# Fitting a nanobody to an acidic, aromatic surface

How does a binder hold a surface where carboxylates sit beside aromatic rings? The rings reward close nonpolar packing, but any charge buried along with them needs a partner to replace the water it loses. That is the problem posed by our target, a rubredoxin-like domain-containing protein from Bacteroides.

The target sequence: MKKEEHYCRICGLYIEDEPWGNDGQSPTYEICPCCGVEFGNEDFDLLSIEEYRKEWLENGANWFDKKRKPILWDVNKQLMNVSKEKV

The starting binder, a 121-residue nanobody: QVQLVESGGGLVQAGGSLRLSCAASGFTFSSYLMHWYRQAPGKEREWVAAINRAGDLAHYADSVKGRFTISRDNAKNTVYLQMNSLKPEDTAVYYCNVRILRRGFIRYYYWGQGTQVTVSS

In silico complex, binder last:
Amino acid sequence: MKKEEHYCRICGLYIEDEPWGNDGQSPTYEICPCCGVEFGNEDFDLLSIEEYRKEWLENGANWFDKKRKPILWDVNKQLMNVSKEKV
Amino acid sequence: QVQLVESGGGLVQAGGSLRLSCAASGFTFSSYLMHWYRQAPGKEREWVAAINRAGDLAHYADSVKGRFTISRDNAKNTVYLQMNSLKPEDTAVYYCNVRILRRGFIRYYYWGQGTQVTVSS
């Protein structure tokens, strides 16, 4: 059913245009500027989400688009947004 | 090296059909979601359709829903776009696209050279 899902499923970044649409089933196929995931691809199911997030964190949680990284960014605080959106 | 080669474009009358193909090489095709885009003269490139790795889930732009079908054959490293009920506004160069994730979480966009579709009224 309809859900306002404004957070990247991998990294918890707020995305104004819902990554999976207002129905949760219509991915935008945009690239998360933080973790680099393709919405609709690596974030499709729980196993892929967990694998992508693990590898992204192990590689240093680097921003895909570095010029959009906030100066005082805290990955652990951002990741708290992931637990707010149950599948 | 990654290579995408589109084919199957041409001139067709409104209401007609065309089937586009995109032959892919230089990467593990079955591991990646594939896209079609198009670009009409004087306009920005716009997304048309995407298909998941297995080929069993597809999504479409509203302007083409019900008329276009994306599919893939992972044994032939080829993605297809079946275009039915074509309209003059479908006139564009059509491109296939893949977004390949490389080591270090760097995602690279690759495009083909495109194939021209012209729909006359």

Every structure and binding effect here is computed, and none is measured in a laboratory. Residues are numbered sequentially along each chain, without an antibody numbering scheme. All changes are in the binder, and each mutant is built on and compared with the incumbent, the best design so far.

## 1. R53Q/L101F

In CDR2, R53 hydrogen-bonds to target N41, while L101 in CDR3 rests against target Y52. Is R53Q/L101F an upgrade?

No, it is a predicted downgrade, with no reliable bound structure. Losing a positive charge near an acidic surface could hurt, as could the bulkier ring, and we cannot separate the two.

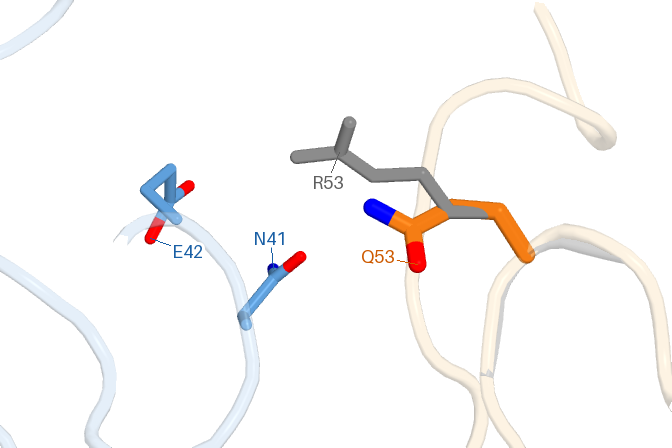
R53Q near target N41 and E42, with the old side chain gray, the new one orange and target residues blue. These views use one predicted model apiece and draw its polar contacts as dashes; the discussion ignores those that don't recur across predictions.

## 2. H35L/R107K

H35 in CDR1 touches target Y29 and hydrogen-bonds to target E38. R107 in CDR3 forms salt bridges with the target's E38 and E42, hydrogen-bonds to its G36 backbone and lies against its I31 and F64. Does H35L/R107K strengthen or weaken the complex?

It weakens it in the prediction, leaving the placement uncertain. Lysine keeps the charge but lacks arginine's flat, branching array of donors, which may matter here, although H35L could also contribute.

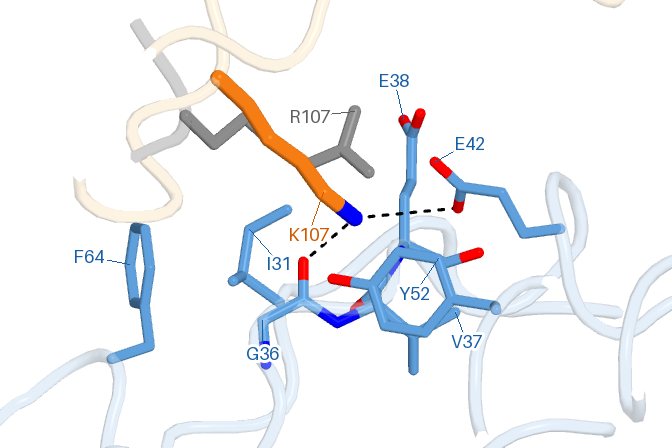
R107K with target I31, G36, E38, E42 and F64.

## 3. L33F/F105M

L33 in CDR1 contacts target Y29 and N41, and F105 in CDR3 lies against target Y52, E55, W56 and N59. Does L33F/F105M bind more tightly than the incumbent?

No, it is expected to bind less tightly, and its contacts cannot be read with confidence. Perhaps a ring crowds position 33, or flexible methionine packs less well at 105.

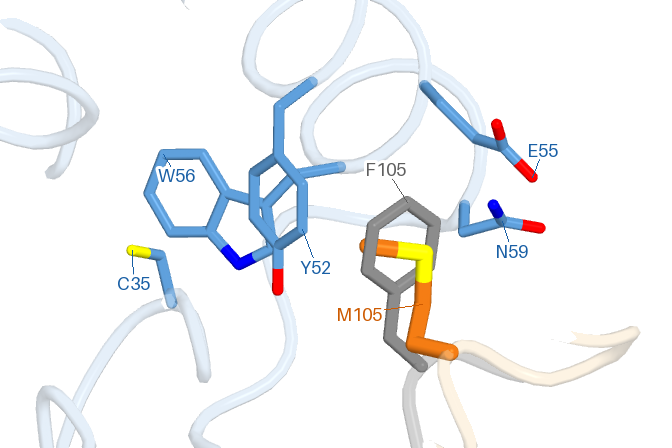
F105M with target Y52, E55, W56 and N59.

## 4. L101P/R107Y

L101 meets target Y52, and R107 bridges target E38 and E42. How should we characterise the effect of L101P/R107Y?

Unfavourable: computed binding suffers, and no dependable pose emerges. Tyrosine cannot make those salt bridges and proline restricts the CDR3 backbone, so either may be responsible.

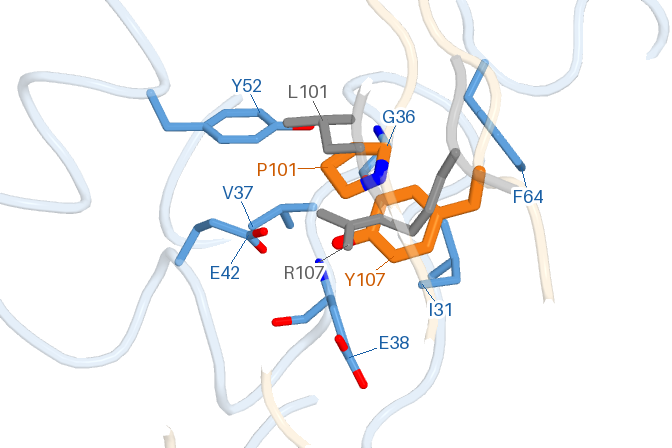
R107Y and L101P with target E38, E42, Y52 and F64.

## 5. R53F/F105T

R53 has its hydrogen bond to target N41, and F105 sits against the patch around target Y52 and W56. Is R53F/F105T an upgrade?

No, the modelled result is a downgrade, without a trustworthy pose. Phenylalanine cannot donate that bond and threonine offers much less packing surface, both plausible costs.

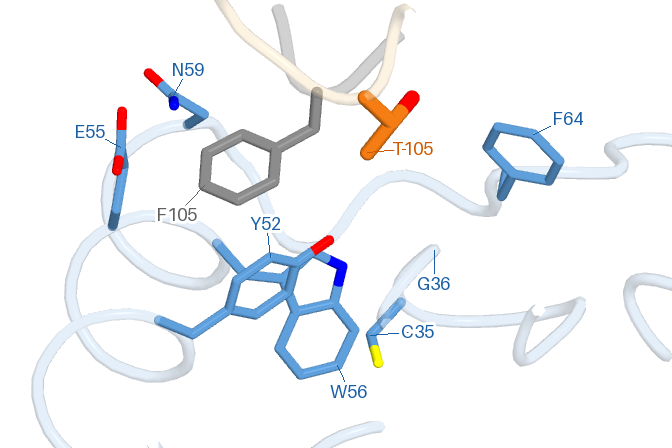
F105T with target Y52, E55, W56 and N59.

## 6. A50K/R107Y

Little A50 in CDR2 touches target Y29, while R107 pairs with target E38 and E42. Does A50K/R107Y strengthen or weaken the complex?

It is predicted to weaken it, and the binding arrangement is unresolved. The net charge is preserved, which suggests that where a charge sits matters. Lysine may also be too long for alanine's space.

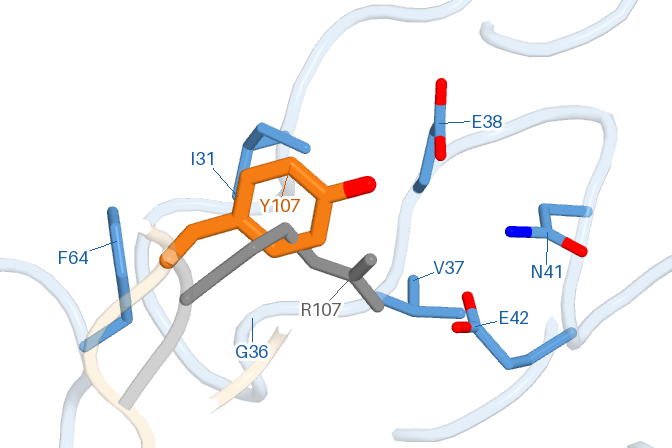
R107Y with target I31, G36, E38 and E42.

## 7. R99M/Y109K

In CDR3, R99 makes a salt bridge with target E38 and a hydrogen bond to the target's Y29 backbone, while Y109 touches target I31. Does R99M/Y109K bind more tightly?

No, about as tightly in the model, so the incumbent stays. M99 packs against target E38 and N41, and K109 takes up a salt bridge to that glutamate. One ionic partner may simply be standing in for another.

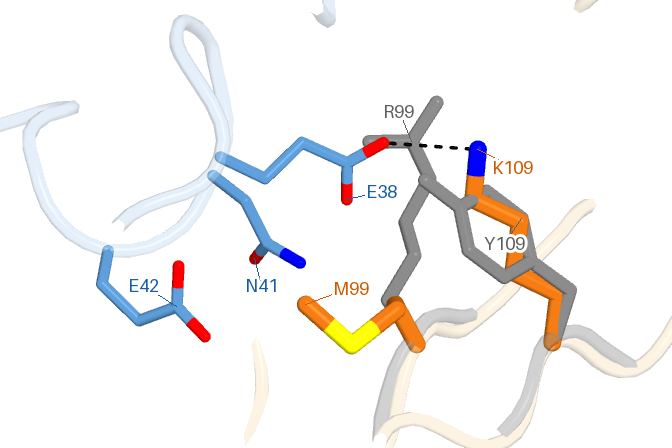
R99M and Y109K with target E38, N41 and E42.

## 8. H59V/R99H

H59 in CDR2 lies against the target's P27 and Y29, hydrogen-bonding to that tyrosine and to the target's Q25 backbone. R99 pairs with target E38. What effect does H59V/R99H have on binding?

A favourable one: predicted binding improves, and this mutant becomes the incumbent. V59 nestles against target W20, Q25 and F44, while H99 packs against target Y29 and E38 and hydrogen-bonds to the latter. The shorter side chains may let the surfaces seat better, though neither earns the credit alone.

Other binder residues adjust. H35 gains a hydrogen bond to target Y29, W47 reaches target P27, and F105 leaves target E55, W56 and N59. D62 comes near the like charge of target D23.

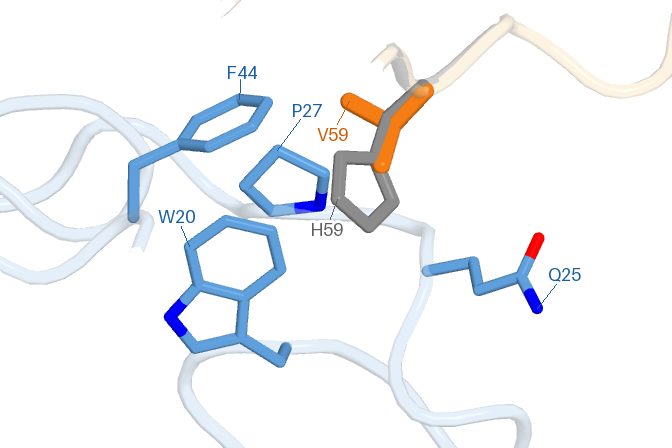
H59V with target W20, Q25, P27 and F44.

## 9. R107Q/Y109D

R107 still bridges target E38 and E42, and Y109 now packs against and hydrogen-bonds to target E38. Is R107Q/Y109D an upgrade?

No, it is a large predicted downgrade, with no credible pose. Removing a cation while adding an anion beside these glutamates probably trades attraction for repulsion.

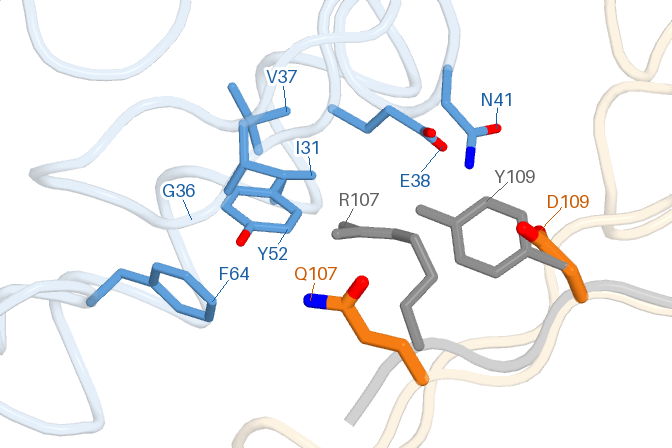
R107Q and Y109D with target I31, G36 and E38.

## 10. Y109F

This change removes only the hydroxyl of Y109, the residue hydrogen-bonded to target E38. Does Y109F strengthen or weaken the complex?

It weakens the modelled complex. F109 only grazes the glutamate. Because the change stands alone, we can reasonably infer that the polar link is useful, which also fits the tolerated lysine of mutant 7.

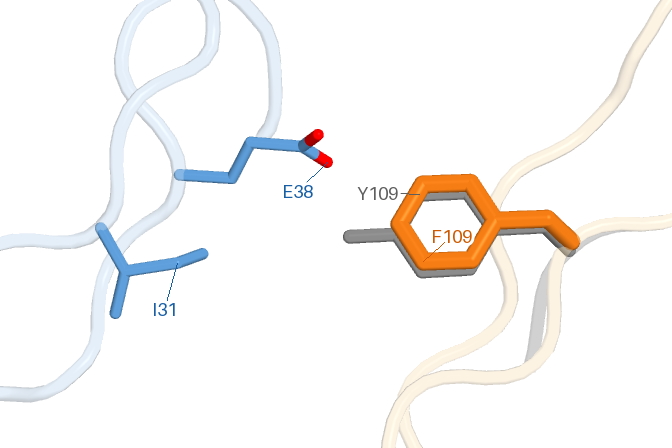
Y109F with target I31 and E38.

## 11. V59I/R107Q

V59 contacts target W20, Q25 and F44, and R107 engages the target's E38, E42 and G36 backbone. Does V59I/R107Q bind more tightly?

No, far less tightly by prediction, and it cannot be placed reliably. R107Q is shared with mutant 9, making the missing charge a suspect, but isoleucine's extra carbon is never tested alone.

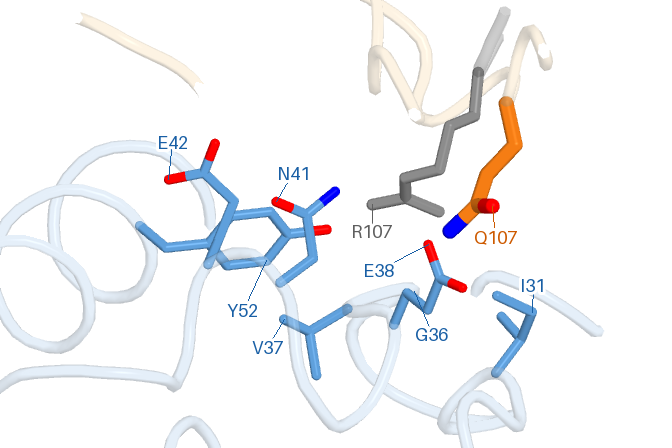
R107Q with target G36, E38 and E42.

## 12. L57F

L57 in CDR2 rests on target F44. How should we characterise L57F?

Strongly unfavourable: expected binding falls sharply, and the pose is in doubt. Two aromatic rings can pack well, but only with room to align, and this space may suit leucine's shape better.

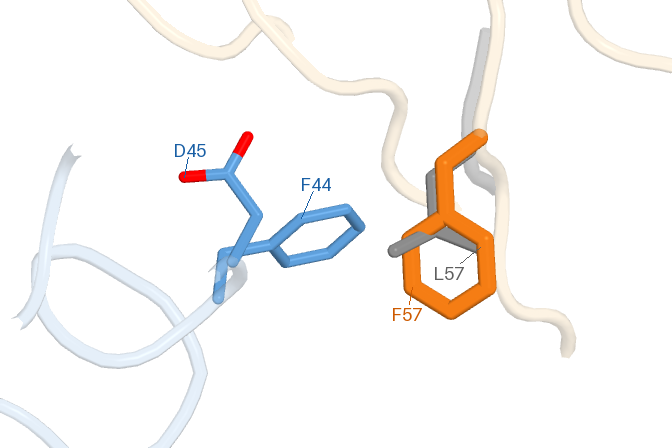
L57F with target F44 and D45.

## 13. L57V/Y109I

L57 covers target F44, and Y109 donates a hydrogen bond to target E38. Is L57V/Y109I an upgrade?

No, the computed downgrade is large, and no convincing complex forms. Valine may fall short of the ring, while isoleucine cannot supply the hydrogen bond.

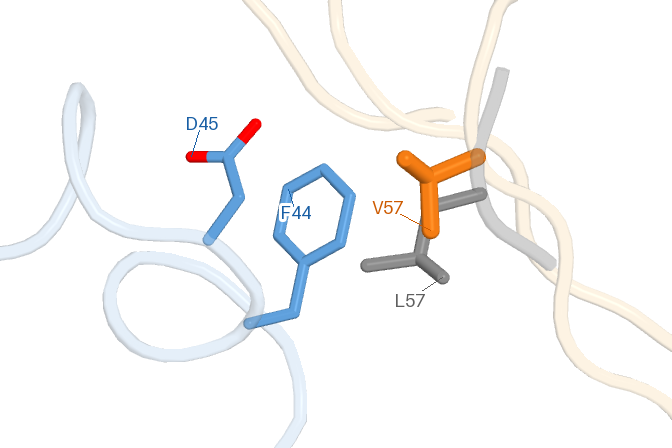
L57V with target F44 and D45.

## 14. A50I

In the incumbent, A50 only brushes target Y29 and F44. Does A50I strengthen or weaken the complex?

It greatly weakens it in the prediction, leaving no clear pose. Light contact need not mean spare room. Isoleucine, perhaps like the earlier lysine, may wedge the surfaces apart.

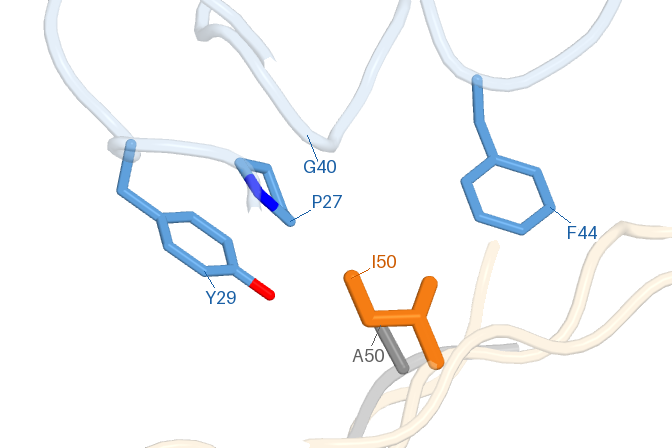
A50I with target P27, Y29, G40 and F44.

## 15. N52Y

The binder's N52, in CDR2, lies against target F44 and hydrogen-bonds to target D45. Does N52Y bind more tightly?

No, it is expected to bind much less tightly, with its placement unsettled. A compact amide can serve both neighbours at once, whereas tyrosine probably adds too much bulk and holds its donor too far out.

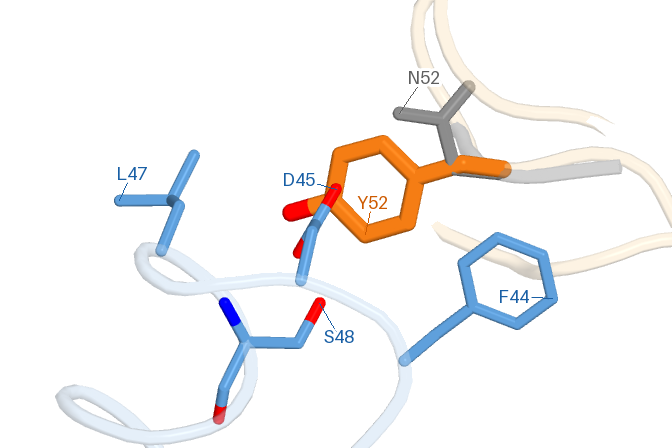
Binder N52Y with target F44, D45, L47 and S48.

## 16. L57V/R107S

L57 packs against target F44, and R107 reaches target E38 and E42. What is the effect of L57V/R107S?

Very unfavourable: modelled binding suffers badly, and no pose is trustworthy. Both side chains get shorter and serine has no charge, so the nonpolar and ionic contacts may fail together.

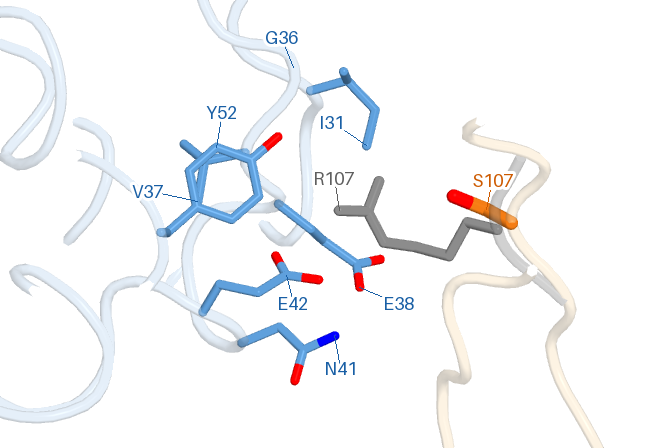
R107S with target G36, E38 and E42.

## 17. S31N/L33V

In CDR1, S31 has no consistent contact with the target, while L33 now lies against target N41 and F44. Is S31N/L33V an upgrade?

Yes, a large predicted upgrade, and it becomes the incumbent. N31 likewise makes no lasting contact, and V33 keeps leucine's partners. F105 gains target C35 and G36, while Y109 stops packing on target E38 but retains its hydrogen bond.

These contacts do not explain so large a gain. A smaller residue at 33 may fit better, consistent with the phenylalanine of mutant 3, but N31 could act through the loop's shape.

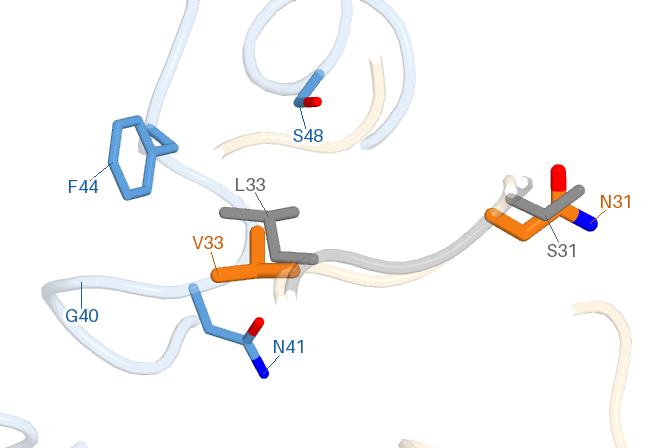
L33V and S31N with target G40, N41, F44 and S48.

## 18. H99Y/Y109R

H99 touches target Y29, E38 and N41, and both it and Y109 hydrogen-bond to the glutamate. Does H99Y/Y109R strengthen or weaken the complex?

It weakens the computed complex greatly, and the binder shifts. Y99 packs against target I31 and E38 without the hydrogen bond, and R109 finds no stable partner. V33 trades target F44 for Y29 and E38, H35 moves its hydrogen bond from target Y29 to E38, and W47 loses target P27. Added charge seems little help when it misses its partner.

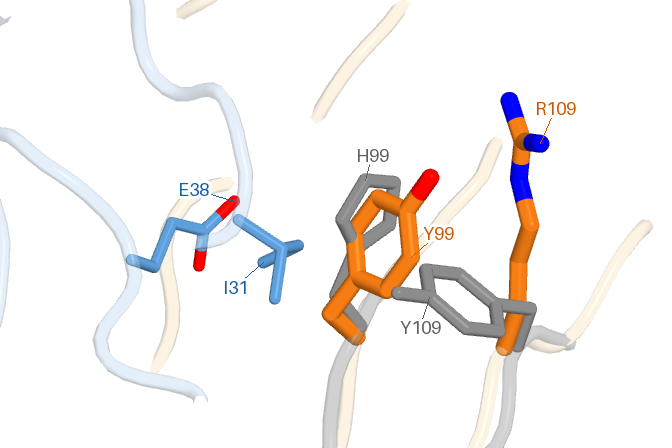
H99Y and Y109R with target I31 and E38.

## 19. H35I

H35 both packs against and hydrogen-bonds to target Y29. Does H35I bind more tightly?

Yes, it is predicted to bind more tightly, and it becomes the incumbent. I35 keeps the packing without the hydrogen bond, and F105 lets go of target C35. Burying a polar ring may have cost more than its bond repaid. The leucine of mutant 2 is no counterexample, since it came with R107K and in a design where H35 bonded to target E38.

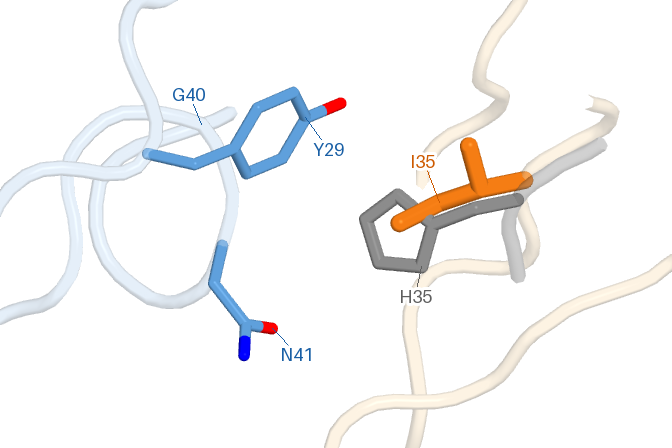
H35I with target Y29, G40 and N41.

## What this target wants from a binder

The best design overall carries S31N/L33V/H35I/H59V/R99H. It is predicted to bind far better than the starting nanobody, with a confidently modelled interface.

Its sequence: QVQLVESGGGLVQAGGSLRLSCAASGFTFSNYVMIWYRQAPGKEREWVAAINRAGDLAVYADSVKGRFTISRDNAKNTVYLQMNSLKPEDTAVYYCNVHILRRGFIRYYYWGQGTQVTVSS

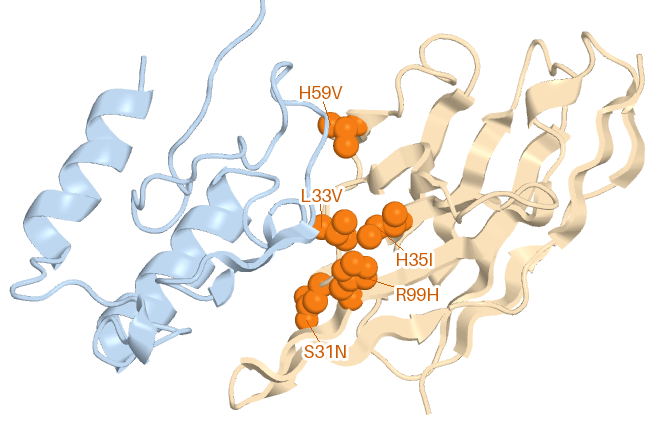
The final complex, with the target pale blue, the binder pale orange and the side chains that differ from the start as orange spheres.

On the aromatic side, the predictions favor modest, well-fitted hydrophobes. Binder V33 and L57 cover target F44, I35 meets target Y29, and V59 fits among target W20, Q25, P27 and F44. Framework W47 adds packing and a hydrogen bond at target Y29, while F105 rests on target G36 and F64. Position 50 appears best kept small.

On the acidic side, they favor accurately placed donors. Binder H99 and Y109 hydrogen-bond to target E38, and N52 to target D45. R107 bridges target E38 and E42, and every mutant replacing it fares worse, though always alongside another change. At the edges, R53 pairs with target E51 and K65 with target D23, which also has binder D62 close by.

The predictions argue against extra bulk at binder positions 50, 52 and 57, against stripping the donor from 109, and against giving up the arginine at 107. They favor compact side chains against the target's rings and well-aimed polar partners for its carboxylates.